Engineer: Our 92-residue minibinder covers a mostly helical patch on a rhodanese-related sulfurtransferase from Candidatus Nanohaloarchaeota.

The target, possibly one domain of the protein: MDTITTEELQQLKDSGKPFRLVDVLSIDHFQEEHIQGAVNLPLSDIASEAMDRFDMNDEIIVYCKDKECSASPKAAAKLESIGFQNVKDYEEGLKGWKNAGKPTES

The starting binder: NMIEEFFRKIYEIFAEVVEKNGYKKNPEIDEEYLDEAKDEVRKIGKEFGLNYFVDDDIERDGKEYYLMVVGFVNDDNGRPIAKRIFHIRIEK

How do they meet?

Analyst: The binder lays three strands and a loop across the target's Ala47, Ser48, Met51, Met56, Lys78, Ser81 and Ile82. All structures and effects on binding here are a model's predictions, presumably reasonable, but not measurements.

Engineer: Take the binder mutation M68S. Met68, on the second strand, rests against the target's Ser48.

Analyst: It is predicted to destabilize the complex greatly, leaving no reliable placement for the binder. Serine is probably too short to cover that surface.

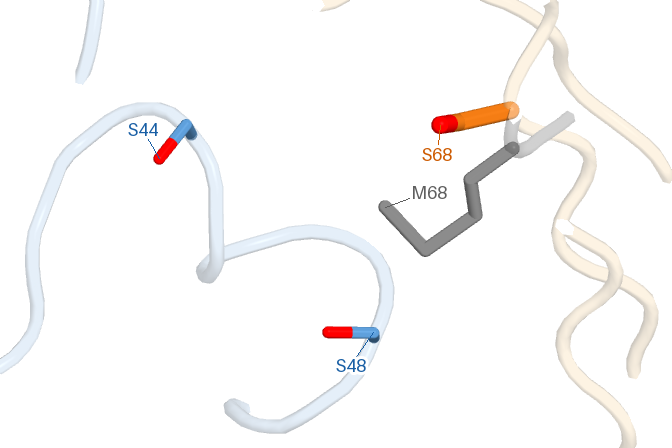
M68S near target Ser44 and Ser48, with the old side chain gray, the new one orange and target residues blue. In every panel, a dashed line is a polar contact in that particular model; the discussion ignores those that don't recur across predictions.

Engineer: What about K83F? Lys83, on the third strand, hydrogen-bonds to the target backbone at Ser48.

Analyst: Predicted binding is sharply reduced, and the docking becomes uncertain. A phenyl ring cannot donate that hydrogen bond, which may be why.

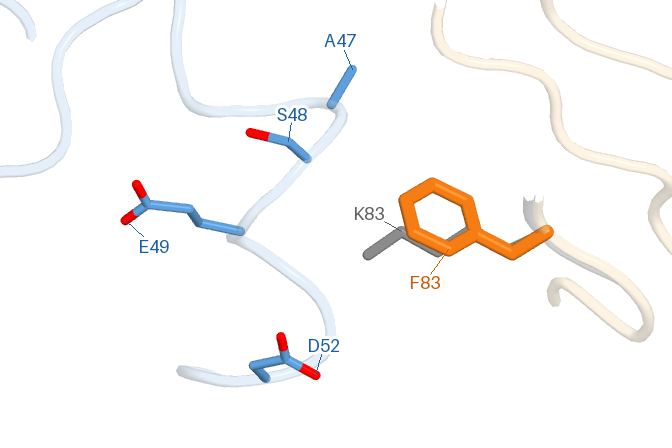
K83F overlaid on the earlier pose, near target Ala47, Ser48, Glu49 and Asp52.

Engineer: And R79L? Arg79 sits in a binder loop without lasting target contact.

Analyst: This is expected to enhance affinity greatly, and the mutant becomes the running best. Leu79 leans on the target's Gln85, while the binder's Asn74 shifts its hydrogen bond from the backbone of Ser81 to that of Ile82. A compact, uncharged side chain may settle against this edge more easily than a flexible arginine.

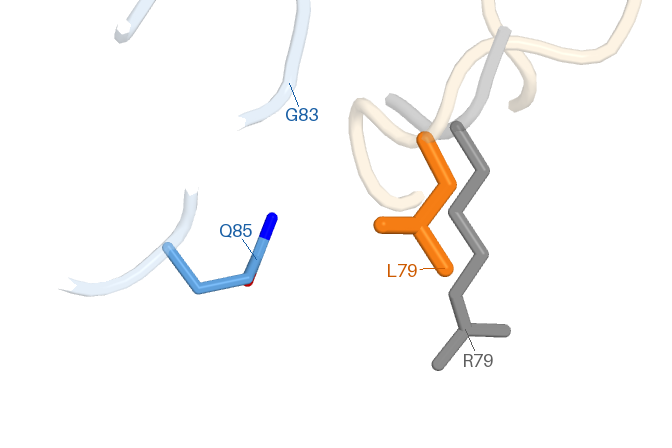
R79L beside target Gly83 and Gln85.

Engineer: With Leu79 kept, what does F53L do? Phe53, on the first strand, lies against the target's Lys78, Ser81 and Ile82.

Analyst: It is predicted to be very harmful, with no dependable binding mode. Leucine is hydrophobic too, but probably cannot span what the broad ring covers.

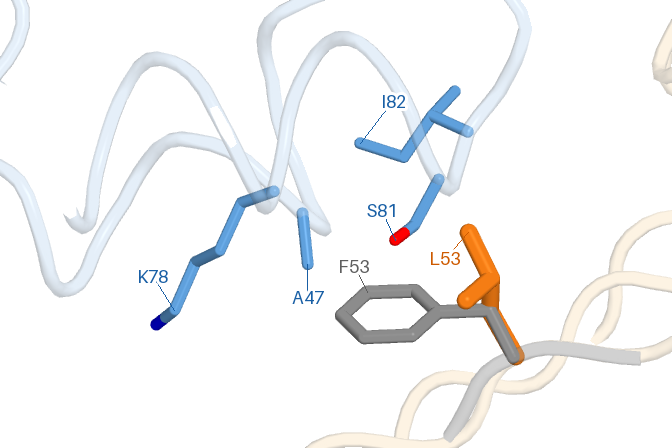
F53L overlaid on the earlier pose, near target Ala47, Lys78, Ser81 and Ile82.

Engineer: How about D55V? Asp55, on the same strand, touches the target's Ala47 and forms a salt bridge with Lys78.

Analyst: Expected affinity falls steeply, and the model cannot place the binder with confidence. Valine offers the lysine no countercharge, a likely cause.

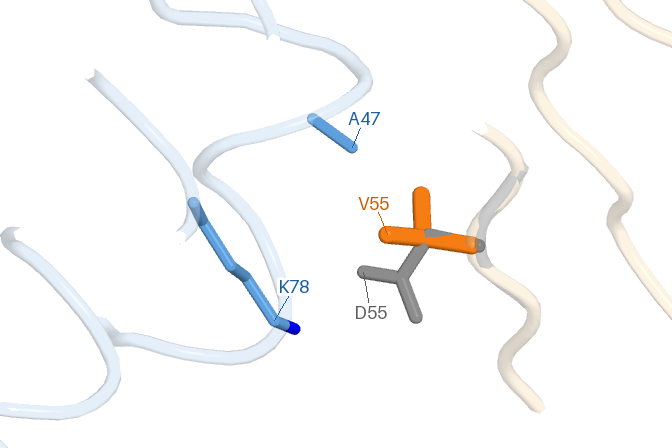
D55V overlaid on the earlier pose, near target Ala47 and Lys78.

Engineer: What of V70L? Val70, on the second strand, meets the target's Ala47 and Ser48.

Analyst: It is predicted to destabilize the complex severely, and no clear arrangement emerges. Those small target residues may let the sheet approach too closely for a longer side chain. Valine's branching near the backbone also suits strands.

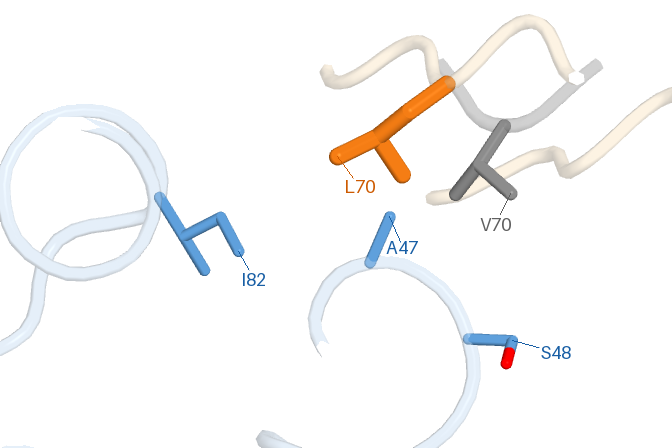
V70L beside target Ala47, Ser48 and Ile82.

Engineer: Does F53I change things, again replacing the ring against Lys78, Ser81 and Ile82?

Analyst: Predicted binding is much reduced, with the binder's position unresolved. Isoleucine suits strands and is hydrophobic, so the missing ingredient is plausibly the ring's flat reach.

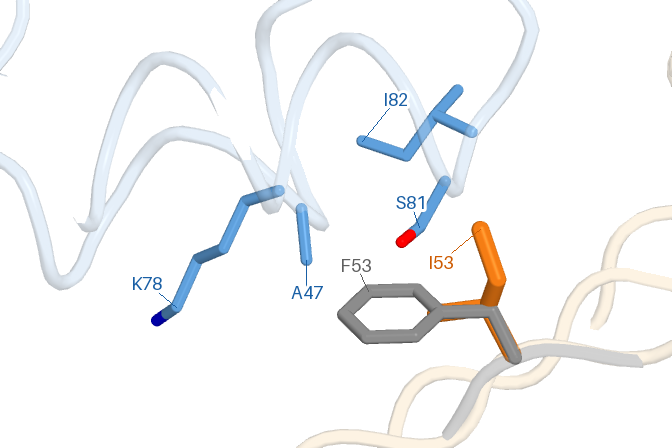
F53I overlaid on the earlier pose, near target Ala47, Lys78, Ser81 and Ile82.

Engineer: Consider F72R. Phe72, on the second strand, nestles among the target's Ala47, Met51 and Ile82.

Analyst: That is predicted to be very harmful, and yields no trustworthy complex. Burying a charge among nonpolar side chains is likely costly.

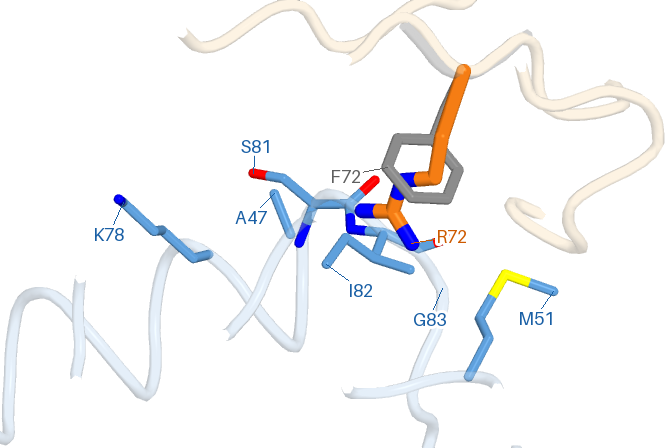
F72R overlaid on the earlier pose, near target Ala47, Met51, Lys78 and Ile82.

Engineer: And I85V? The binder's Ile85, on the third strand, touches the target's Ser48.

Analyst: It is expected to reduce affinity greatly, leaving the docking in doubt. Losing a methyl group might loosen the fit, though the contacts hardly explain so large an effect.

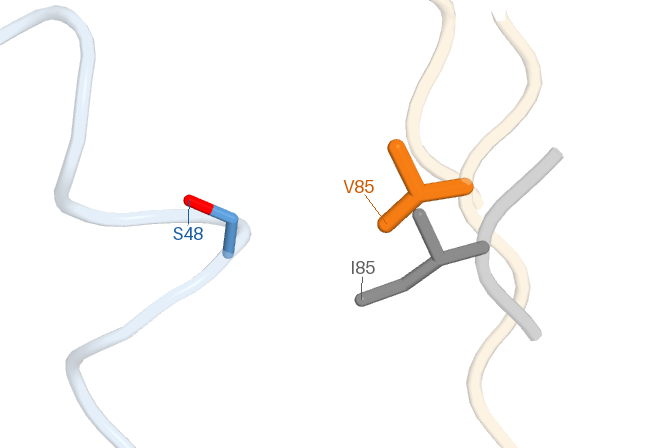
I85V beside target Ser48.

Engineer: What happens with P80Q? Pro80, in the binder's loop, sits against the target's Met51 and Met56.

Analyst: Predicted binding drops sharply, without a settled orientation. Proline presumably both stiffens the loop and gives the methionines a nonpolar partner, and glutamine does neither well.

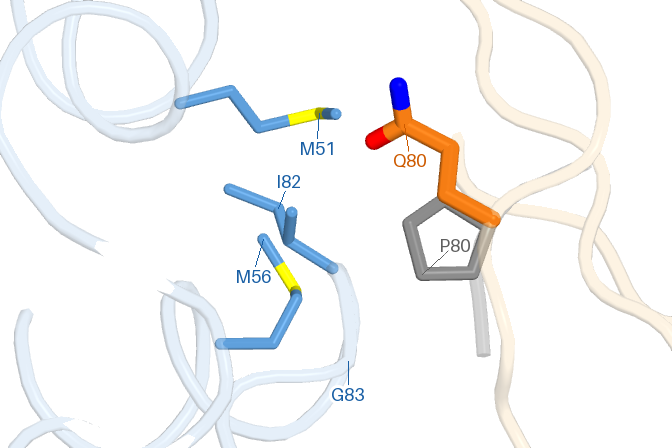
P80Q overlaid on the earlier pose, near target Met51, Met56 and Ile82.

Engineer: How does F53E fare? It swaps the ring beside Lys78, Ser81 and Ile82 for an acid.

Analyst: It is predicted to destabilize the complex greatly, with no reliable placement. Glutamate could in principle pair with Lys78, but like leucine and isoleucine it lacks the aromatic face this spot seems to need.

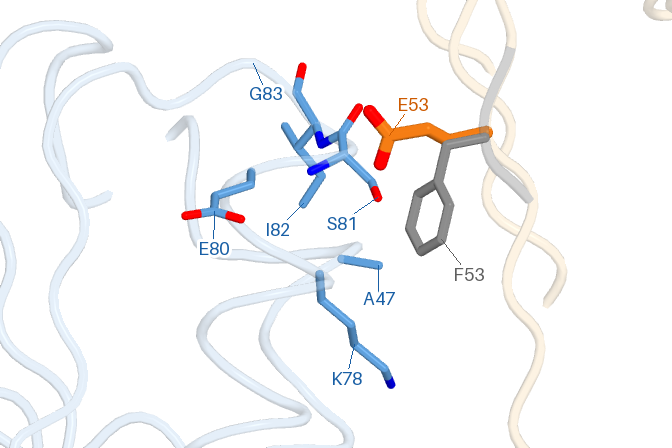
F53E overlaid on the earlier pose, near target Lys78, Glu80, Ser81 and Ile82.

Engineer: And K83I, replacing the lysine bonded to the target's Ser48 backbone?

Analyst: Expected affinity is far lower, and the binding mode is uncertain. Isoleucine and phenylalanine differ in shape but both lack a side-chain donor, which points to the hydrogen bond or the positive charge.

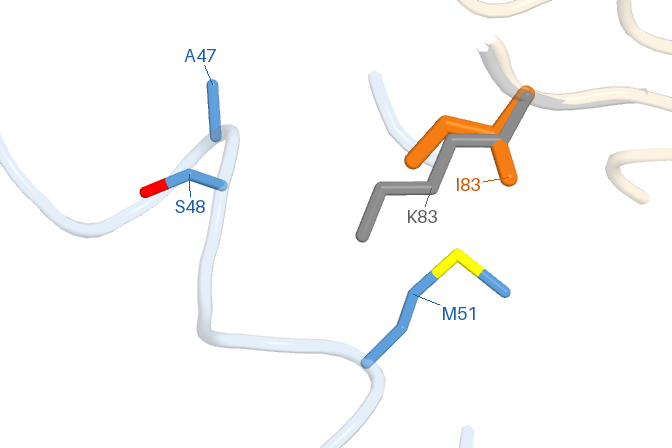
K83I overlaid on the earlier pose, near target Ala47, Ser48 and Met51.

Engineer: What about D57N? Asp57, on the first strand, lies close to the target's Asp45.

Analyst: Predicted binding is improved, and this mutant is now the running best. Asn57 only grazes the target's Ser44 and Asp45, so the gain probably comes from removing repulsion between acids. The binder's Asn74 regains its bond to the Ser81 backbone, while its Glu59 now lies near Asp45.

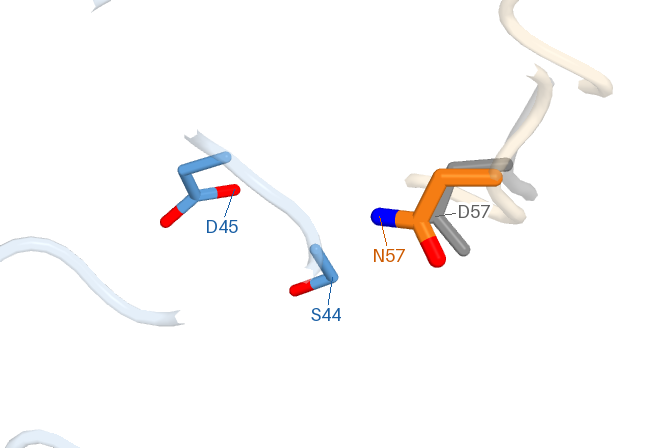
D57N beside target Ser44 and Asp45.

Engineer: Keeping Asn57, what does E59K do to that first-strand glutamate facing Asp45?

Analyst: It is predicted to stabilize the complex, so it joins the running best. Lys59 forms a salt bridge with Asp45 and a hydrogen bond to Ser44, and the binder's Asn57 now bonds to the Ser44 backbone. Repulsion has apparently become attraction.

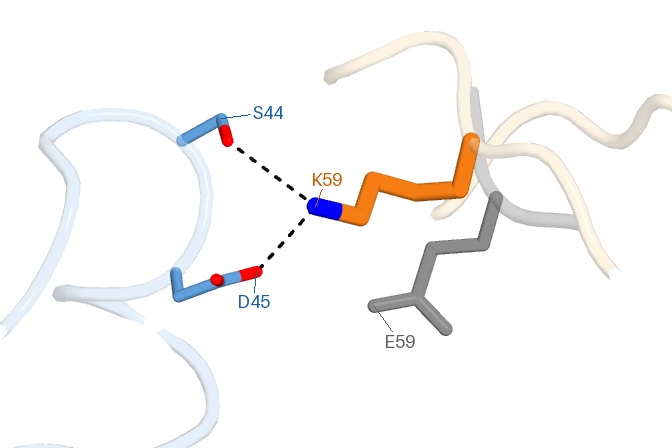
E59K beside target Ser44 and Asp45.

Engineer: On that design, how is N74E? Asn74, on the second strand, hydrogen-bonds to the target backbone at Ser81 and Ile82.

Analyst: It is predicted to be very harmful, and the docking is no longer dependable. Asparagine's amide can donate to backbone carbonyls, whereas charged glutamate cannot and would likely be repelled.

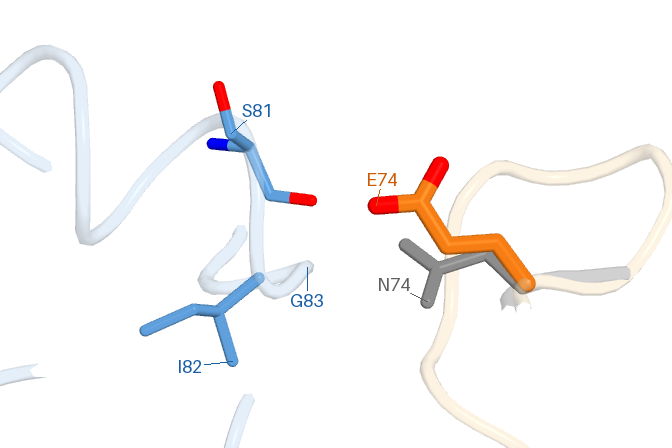
N74E overlaid on the earlier pose, near target Ser81, Ile82 and Gly83.

Engineer: What about V70L with Asn57 and Lys59 present? Val70 still meets Ala47 and Ser48.

Analyst: Predicted binding is again greatly reduced, with no clear arrangement. The added polar contacts apparently cannot offset a poor fit here.

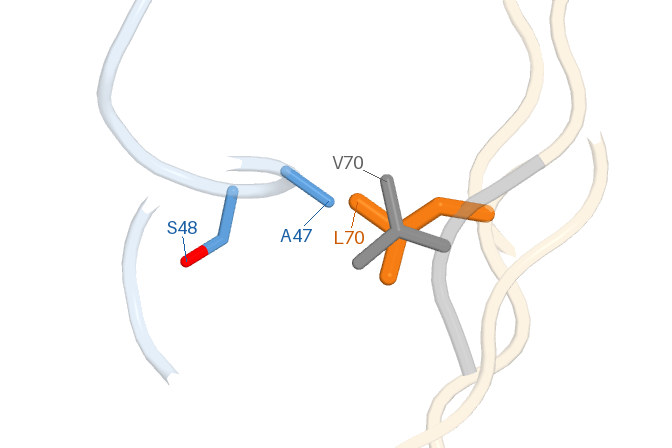
V70L beside target Ala47 and Ser48.

Engineer: And F53L in this setting, where Phe53 still covers Lys78, Ser81 and Ile82?

Analyst: It is expected to reduce affinity greatly. This time the binder does dock, with Leu53 touching Ser81 and Ile82 but missing Lys78. That supports the idea that the ring's reach matters.

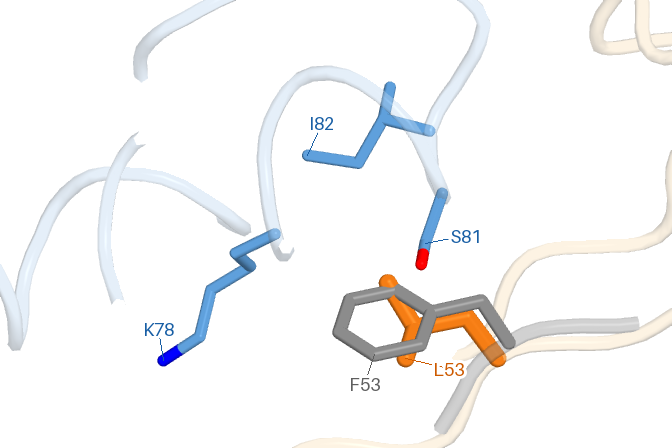
F53L beside target Lys78, Ser81 and Ile82.

Engineer: What does K59A do? Lys59 engages the target's Ser44 and Asp45.

Analyst: Predicted binding is reduced, so the lysine stays. Ala59 makes no lasting target contact. Since alanine also avoids repelling Asp45, lysine's own bonds seem to contribute beyond simply removing the acid.

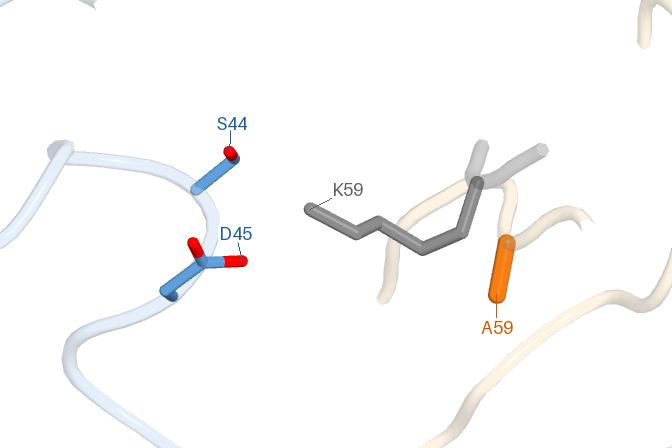
K59A beside target Ser44 and Asp45.

Engineer: Which design is best overall?

Analyst: The one carrying R79L, D57N and E59K. Its predicted binding is greatly improved over the start, and its interface is modelled with confidence.

Its sequence: NMIEEFFRKIYEIFAEVVEKNGYKKNPEIDEEYLDEAKDEVRKIGKEFGLNYFVDDNIKRDGKEYYLMVVGFVNDDNGLPIAKRIFHIRIEK

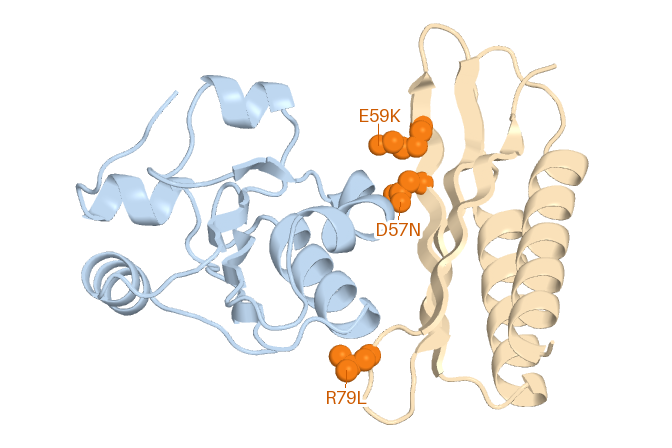
The whole final complex, with the target pale blue, the binder pale orange and side chains that differ from the start as orange spheres.

Engineer: So what does this target want from a binder?

Analyst: The predictions favor a closely fitted nonpolar center: Phe53 across the target's Lys78, Ser81 and Ile82, Phe72 among Ala47, Met51 and Ile82, Pro80 against the methionines, and Met68, Val70 and Ile85 around Ser48. They favor leucine over arginine at binder position 79, although its contact with Gln85 does not persist in the final model.

Around that center, they favor matched polar partners: Asp55 for the target's Lys78, neutral Asn57 and positive Lys59 for Ser44 and Asp45, and the donors Asn74 and Lys83 for the target backbone. They disfavor acids near Asp45, charges replacing the aromatic rings, lost hydrogen-bond donors, and even modest size changes at binder positions 70 and 85.